# Nanobody designs against a DUF1508 domain-containing protein

Target, a DUF1508 domain-containing protein: MINTDDTLRCTQGNDFYTEGKIYKVGRIVNNKHFQILTDNNTDHWYATLDDKGIYVSFDSEVADTKRACFEKINELSNDC

Starting nanobody, numbered sequentially along the chain: EVQLLESGGGLVQPGGSLRLSCAASGRTVSELILAWFRQAPGKERELVSEIDSDGSTSYADSVKGRFTISRDNSKNTLYLQMNSLKPEDTAVYYCNALLIVGDEVYEYWGQGTLVTVSS

Computed backbone of the complex, before any changes:
């Protein structure tokens, strides 16, 4: 269960998230979608939680960057 | 693609009421997760209320019982009825929309409307 202000470790980085860094959860949209804040907590992208894990994906129209992946602190990561 | 235009802000005395409107275009409001946020001077923007595409609503504890979120599909408009207003409710109020397509969440904001609650 993901809640606002939870912390996640980035396990695969991209242009917006750095592998190894800790990021804060922002707005919870529903049981599948929520914000992960970026560096300095000044911006955000929306993550998806499903059986592949926690990840931020982009369509080509939004950004040309790969998926970023995350894990809850104290939980093992899934294949994202 | 989605455009949001807020209206209805203004100056009101404590205990008064206002109704905010957010006219949407580009998508129907029933396709969207809609919300009101507010930002008071010197504070972070906070979620006030949300209405999901299925009509489910939620409220911040500070406004429960006083504010009511609703939408009118025929007018493609989101509303916030604010009753029993307090000086603490003074803020710029923003309309927010989320559109979920597959694994992607698209977020849209209006320009904001100022609500001032003062004697």

All structures here are predicted, and every binding outcome is computed from them rather than measured.

## CDR3 and CDR1

Design 1 makes the replacement D103->N in the binder's CDR3, and predicted affinity is essentially unchanged. The nanobody cannot be placed reliably on the target with either residue, so removing this charge reveals little. The starting sequence remains the baseline.

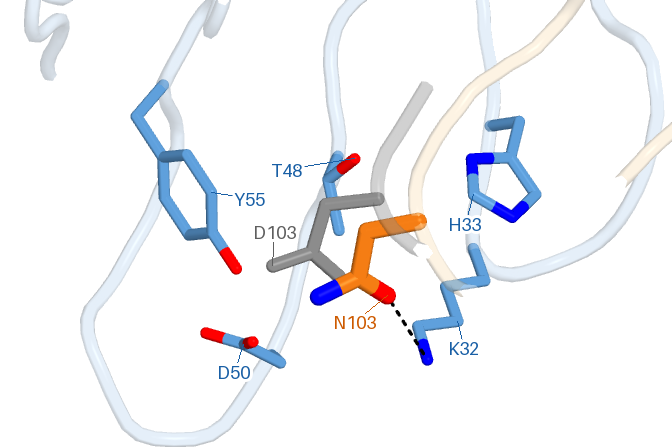
Binder D103->N near target H33, T48 and Y55, with the old side chain gray, the new one orange and target residues blue. The close-ups each come from a single predicted structure, whose polar contacts are dashed; a bond that most other predictions lack is treated as absent in the text.

Design 2 tries E107->Y in CDR3 and gives a predicted loss. An acid becomes an aromatic ring, but both binding modes are uncertain, so no contact explains the result. E107 stays.

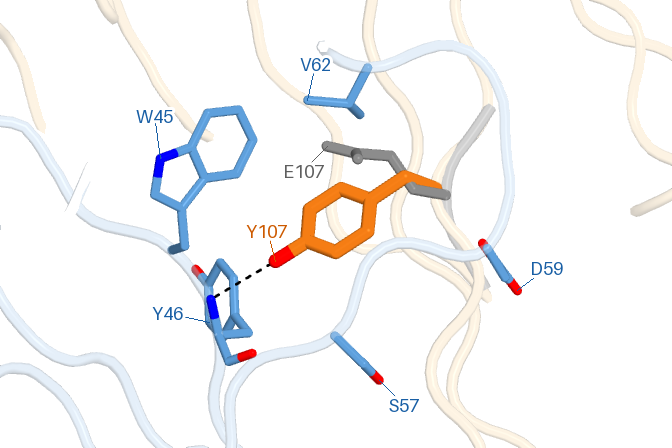
E107->Y with target W45, Y46 and D59, the old binder laid onto the new pose.

With I33->H in CDR1, design 3 has higher predicted affinity. The nanobody now takes a credible position, with its H33 against V29 in a target loop. The flat, partly polar ring may suit this spot, though the uncertain starting complex prevents a direct comparison. This becomes the baseline.

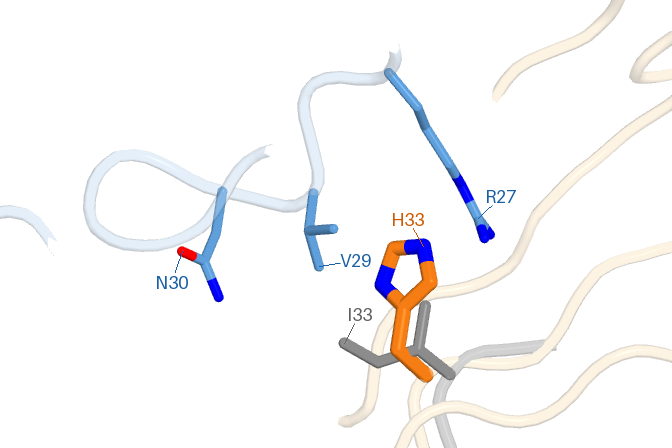
I33->H beside target R27, V29 and N30.

The CDR3 replacement I100->P in design 4 is predicted to be damaging. Proline rests against target H33 as isoleucine does, and the binder's own H33 even gains a hydrogen bond to the backbone of target V29. The contacts do not explain the loss; proline may constrain the loop unfavorably. I100 is kept.

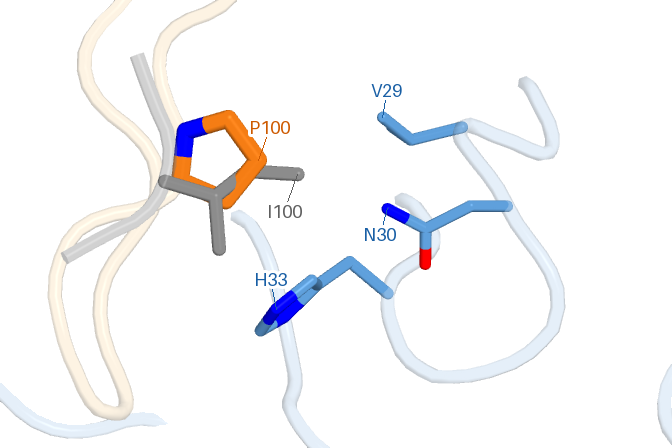
I100->P with target V29, N30 and H33.

Design 5 changes the binder's CDR1 by H33->V, and predicted affinity is lower. Histidine lies against target V29, whereas valine leaves the whole complex ill-defined, as isoleucine did. On this baseline, the ring seems to help settle a marginal interface, and it stays.

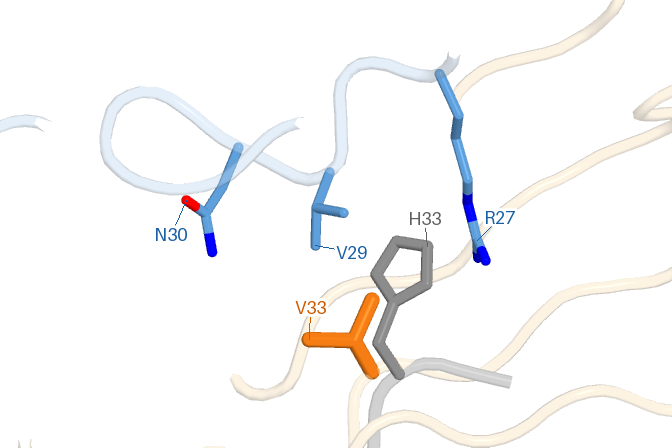
H33->V near target R27, V29 and N30.

## CDR3 along the target's strands and loops

In design 6, Y106->K is predicted to be tolerated. The tyrosine lies against target D59 and hydrogen-bonds to it, while lysine forms a salt bridge there. Meanwhile, binder D103 loses its packing against target T48 and approaches the like charge of target D50. These effects may cancel, and the baseline stands.

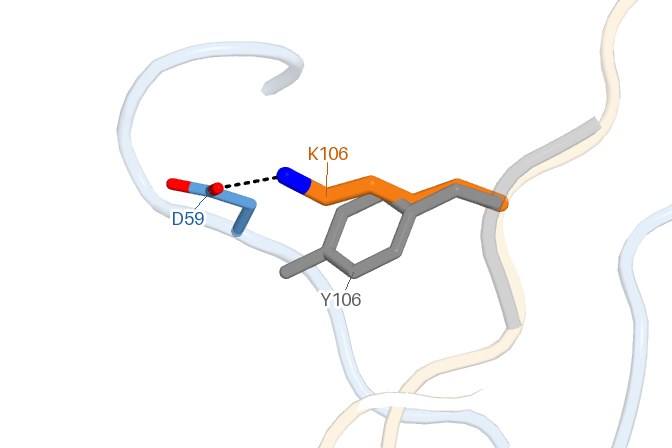
Y106->K beside target D59.

Design 7 applies E107->Y to the current baseline, for a large predicted loss. Here the glutamate forms a salt bridge with target R27, hydrogen-bonds to target H44 and Y46, and lies against that tyrosine. With Y107, no dependable binding mode remains. A bulky neutral ring probably cannot stand in for a carboxylate linking these strand residues, so E107 is retained.

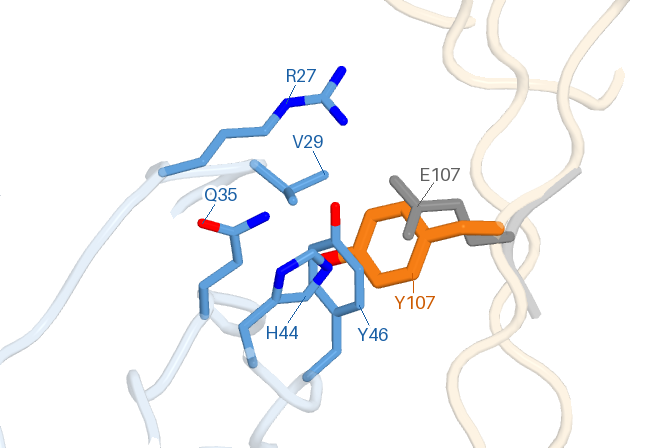
E107->Y with target R27, H44 and Y46, the variant laid onto the earlier design's pose.

Design 8 combines L98->M and Y106->F, and predicted affinity is far lower. In the baseline, L98 nestles against target R27, V29 and Y46, and Y106 hydrogen-bonds to target D59. Methionine changes the shape of the first side chain, phenylalanine removes the hydroxyl from the second, and the complex becomes uncertain. Either could be responsible, and neither is kept.

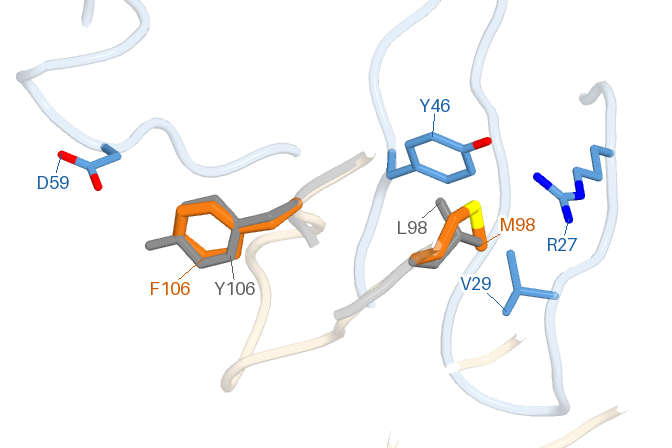
L98->M and Y106->F with target R27, V29, Y46 and D59, the variant laid onto the earlier design's pose.

E104->Y, in design 9, brings a large predicted gain. The glutamate lies along target S57 and D59, placing its negative charge close to that of D59. Tyrosine keeps contact with both and also reaches target F58. Relief of repulsion and added nonpolar contact are the likely reasons. This is the new baseline.

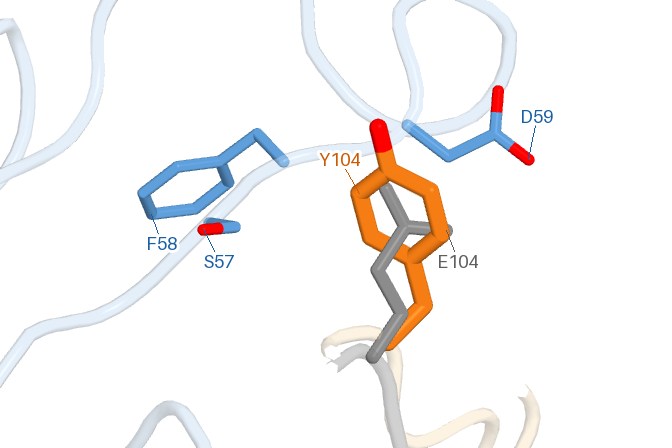
E104->Y against target S57, F58 and D59.

Design 10 pairs S56->D in CDR2 with Y104->I in CDR3, and the pair is predicted to be advantageous. Neither residue at binder position 56 holds a lasting contact with the target. Isoleucine covers the same target S57, F58 and D59 as tyrosine, so an aromatic ring appears unnecessary. The contacts do not show which replacement supplies the gain, and both enter the baseline.

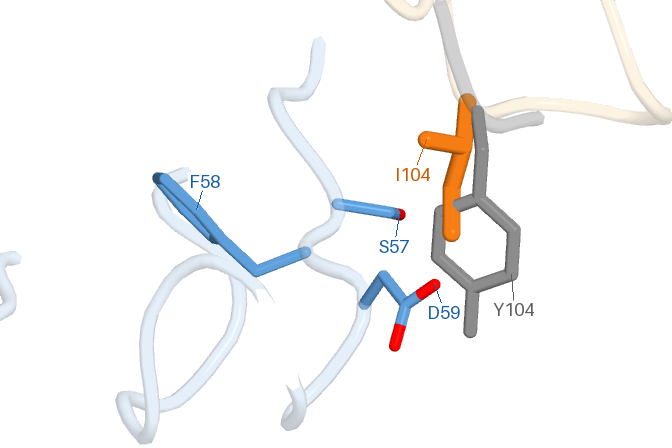
Y104->I against target S57, F58 and D59.

Predicted affinity is much lower in design 11, which carries V105->S. Valine touches target H33 and Y46, while serine reaches only Y46. Binder L98 also loses contact with target R27, and binder E107 loses its salt bridge to it. The branched, nonpolar side chain seems to seat this whole stretch of CDR3, and it stays.

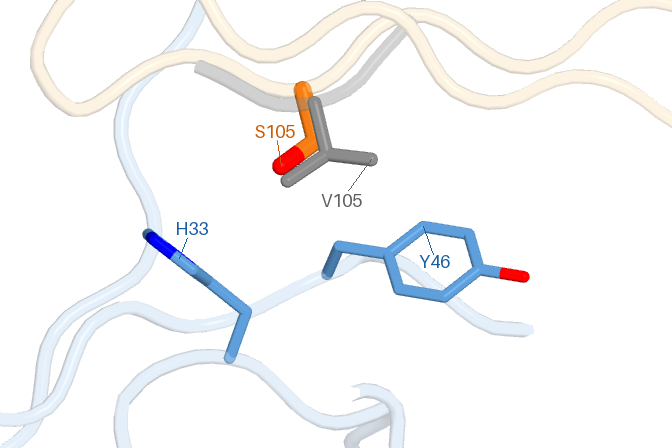
V105->S beside target H33 and Y46.

## CDR2, CDR3 and their surroundings

Design 12 introduces G102->D in CDR3, with no appreciable change in predicted affinity. Both residues only graze target H33, so the added acid apparently has little to engage or disturb. The baseline keeps glycine.

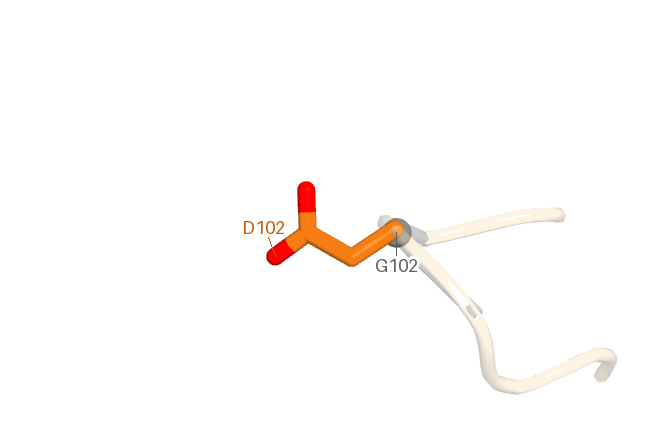
G102->D, with no target residue close enough to be drawn.

Design 13 joins N96->D with D103->Y in CDR3, and the result is a large predicted loss. At binder position 96, a hydrogen bond to target R27 becomes a salt bridge. At 103, tyrosine preserves the backbone hydrogen bond to target T48 and the packing against T48 and Y55. It touches target S57 too, but gives up aspartate's hydrogen bond to S57 and salt bridge with target R67. Those missing polar links are a plausible cause, though this design cannot separate the replacements. Both are dropped.

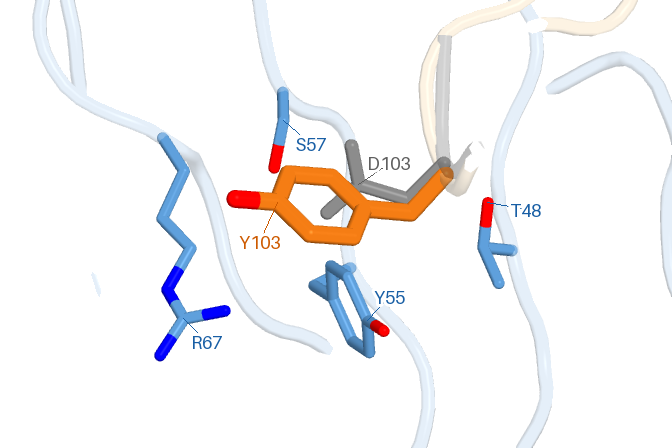
D103->Y among target T48, Y55, S57 and R67.

The CDR2 replacement D54->E in design 14 is predicted to be tolerated. Neither acid engages the target consistently, which probably makes the extra length irrelevant. The baseline is unchanged.

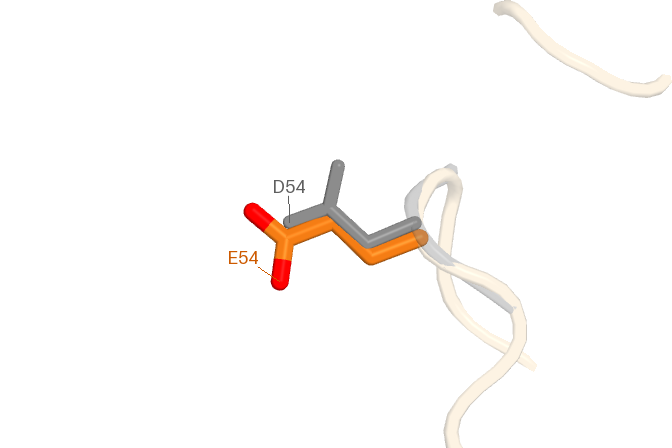
D54->E, with no target residue near enough to be drawn.

For design 15, E50->W in CDR2 sharply lowers predicted affinity. Glutamate forms a salt bridge with target R27, whereas tryptophan lies against target N30 and N31. Contact between a large ring and these polar residues appears a poor exchange for the charge pair. E50 remains.

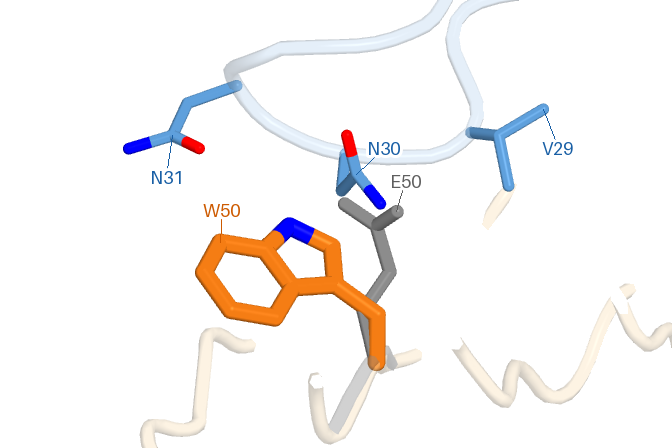
E50->W with target V29, N30 and N31, the old binder laid onto the new pose.

Design 16 tests N96->D alone and shows a predicted loss. The hydrogen bond to target R27 again becomes a salt bridge, but binder L98 no longer rests against that arginine. R27 already pairs with binder E50 and E107, so another acid may pull it out of place or crowd the negative charges. The loss is milder than in design 13, suggesting that D103->Y added to the damage there. N96 stays.

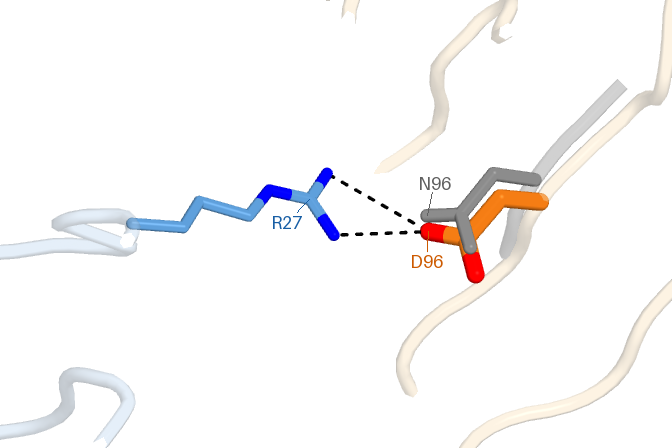
N96->D beside target R27.

## CDR3 side chains and the CDR1 contact

Design 17 makes Y106->P and E107->D together, and predicted affinity falls steeply. Tyrosine hydrogen-bonds to target D59 and lies against D59 and V62, while proline makes no persistent contact. Aspartate at 107 still touches target Y46 but lacks the salt bridge to R27 and the hydrogen bonds to H44 and Y46, probably because it is too short. The loss cannot be apportioned, and neither replacement is carried forward.

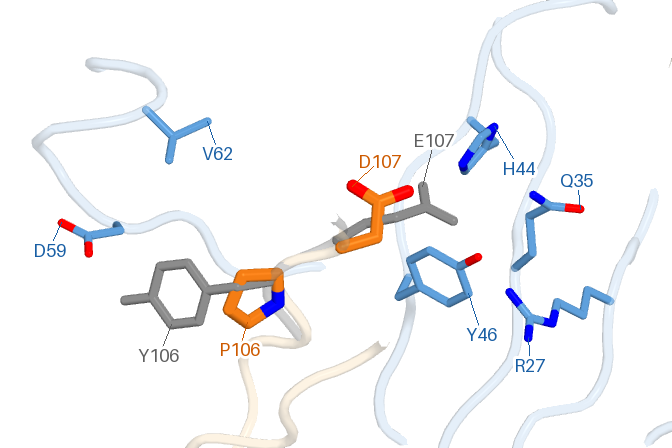
Y106->P and E107->D with target R27, H44, Y46, D59 and V62.

D103->G in design 18 is predicted to be highly damaging. The backbone hydrogen bond to target T48 survives, but the packing against T48 and Y55, the hydrogen bond to S57 and the salt bridge with R67 all disappear. Binder L98 also loses touch with target R27. Backbone pairing alone seems insufficient, and glycine may loosen the loop. D103 is retained.

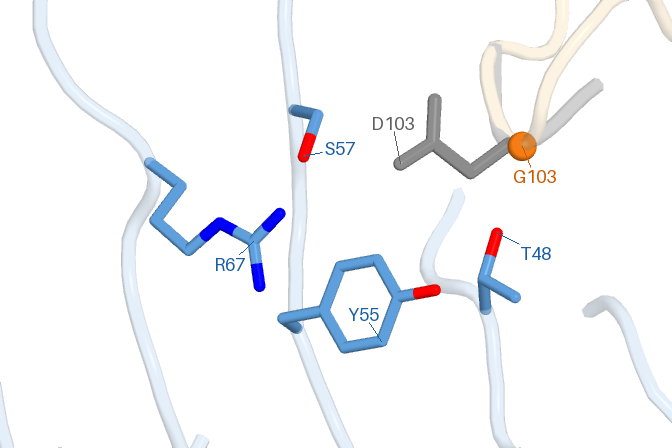
D103->G with target T48, Y55, S57 and R67.

Design 19 returns to the binder's H33->V, and predicted affinity is about level with the baseline. Valine now rests against target V29 just as histidine does. The same replacement brought a predicted loss in design 5, so the intervening changes at 104 and 56 may have made the interface less dependent on histidine. The baseline keeps H33.

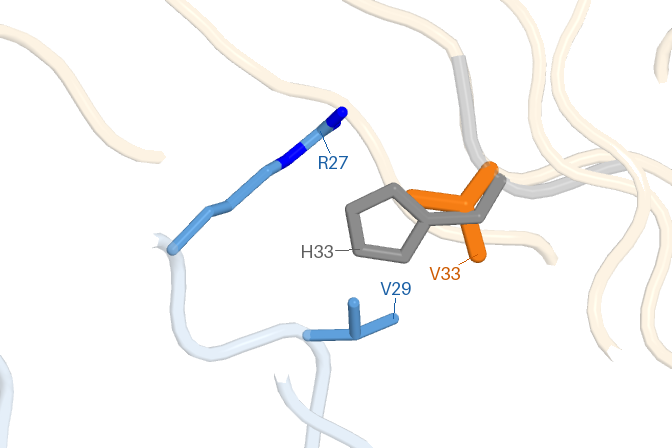
H33->V beside target R27 and V29.

## What the target wants from a binder

The best design overall is design 10, which differs from the start by I33->H, S56->D and E104->I. It has a well-defined modelled interface and far higher predicted affinity than the starting nanobody.

Its sequence: EVQLLESGGGLVQPGGSLRLSCAASGRTVSELHLAWFRQAPGKERELVSEIDSDGDTSYADSVKGRFTISRDNSKNTLYLQMNSLKPEDTAVYYCNALLIVGDIVYEYWGQGTLVTVSS

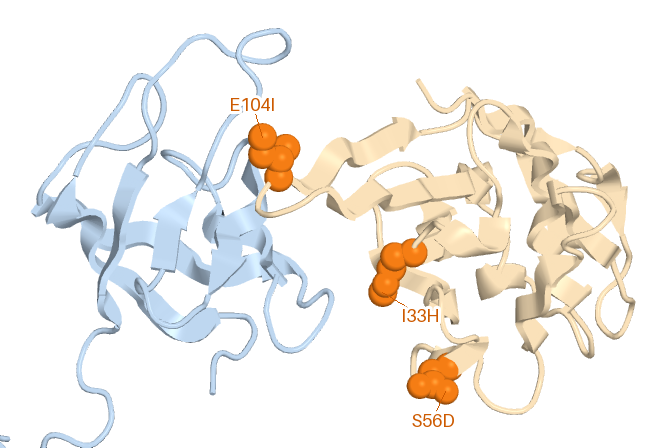
The whole final complex, with the target pale blue, the binder pale orange and side chains that differ from the start as orange spheres.

The predictions favor an interface carried mainly by CDR3, with a balanced set of partners around target R27. Binder E50 and E107 supply salt bridges, neutral N96 supplies a hydrogen bond, and L98 and framework F37 lie against the arginine. Glutamate's length at 107 appears to let it reach target H44 and Y46 as well. At binder 103, aspartate is favored for linking target S57 and R67 while its backbone pairs with T48.

Elsewhere the predictions favor nonpolar side chains: binder I100 against target H33, V105 against target H33 and Y46, and an uncharged, hydrophobic residue at 104 along target S57, F58 and D59. Binder 106 suits a polar partner for D59, either tyrosine or, on an earlier baseline, lysine. Histidine at binder 33 covers target V29, and valine serves equally well in the final background. Peripheral positions 54 and 102 accept the replacements tried.

The predictions disfavor an acid at binder 104 beside target D59, an extra acid at 96, and aromatic rings in place of the glutamates at 50 and 107. They also weigh against proline at 100 and against trimming 103 to glycine or 105 to serine.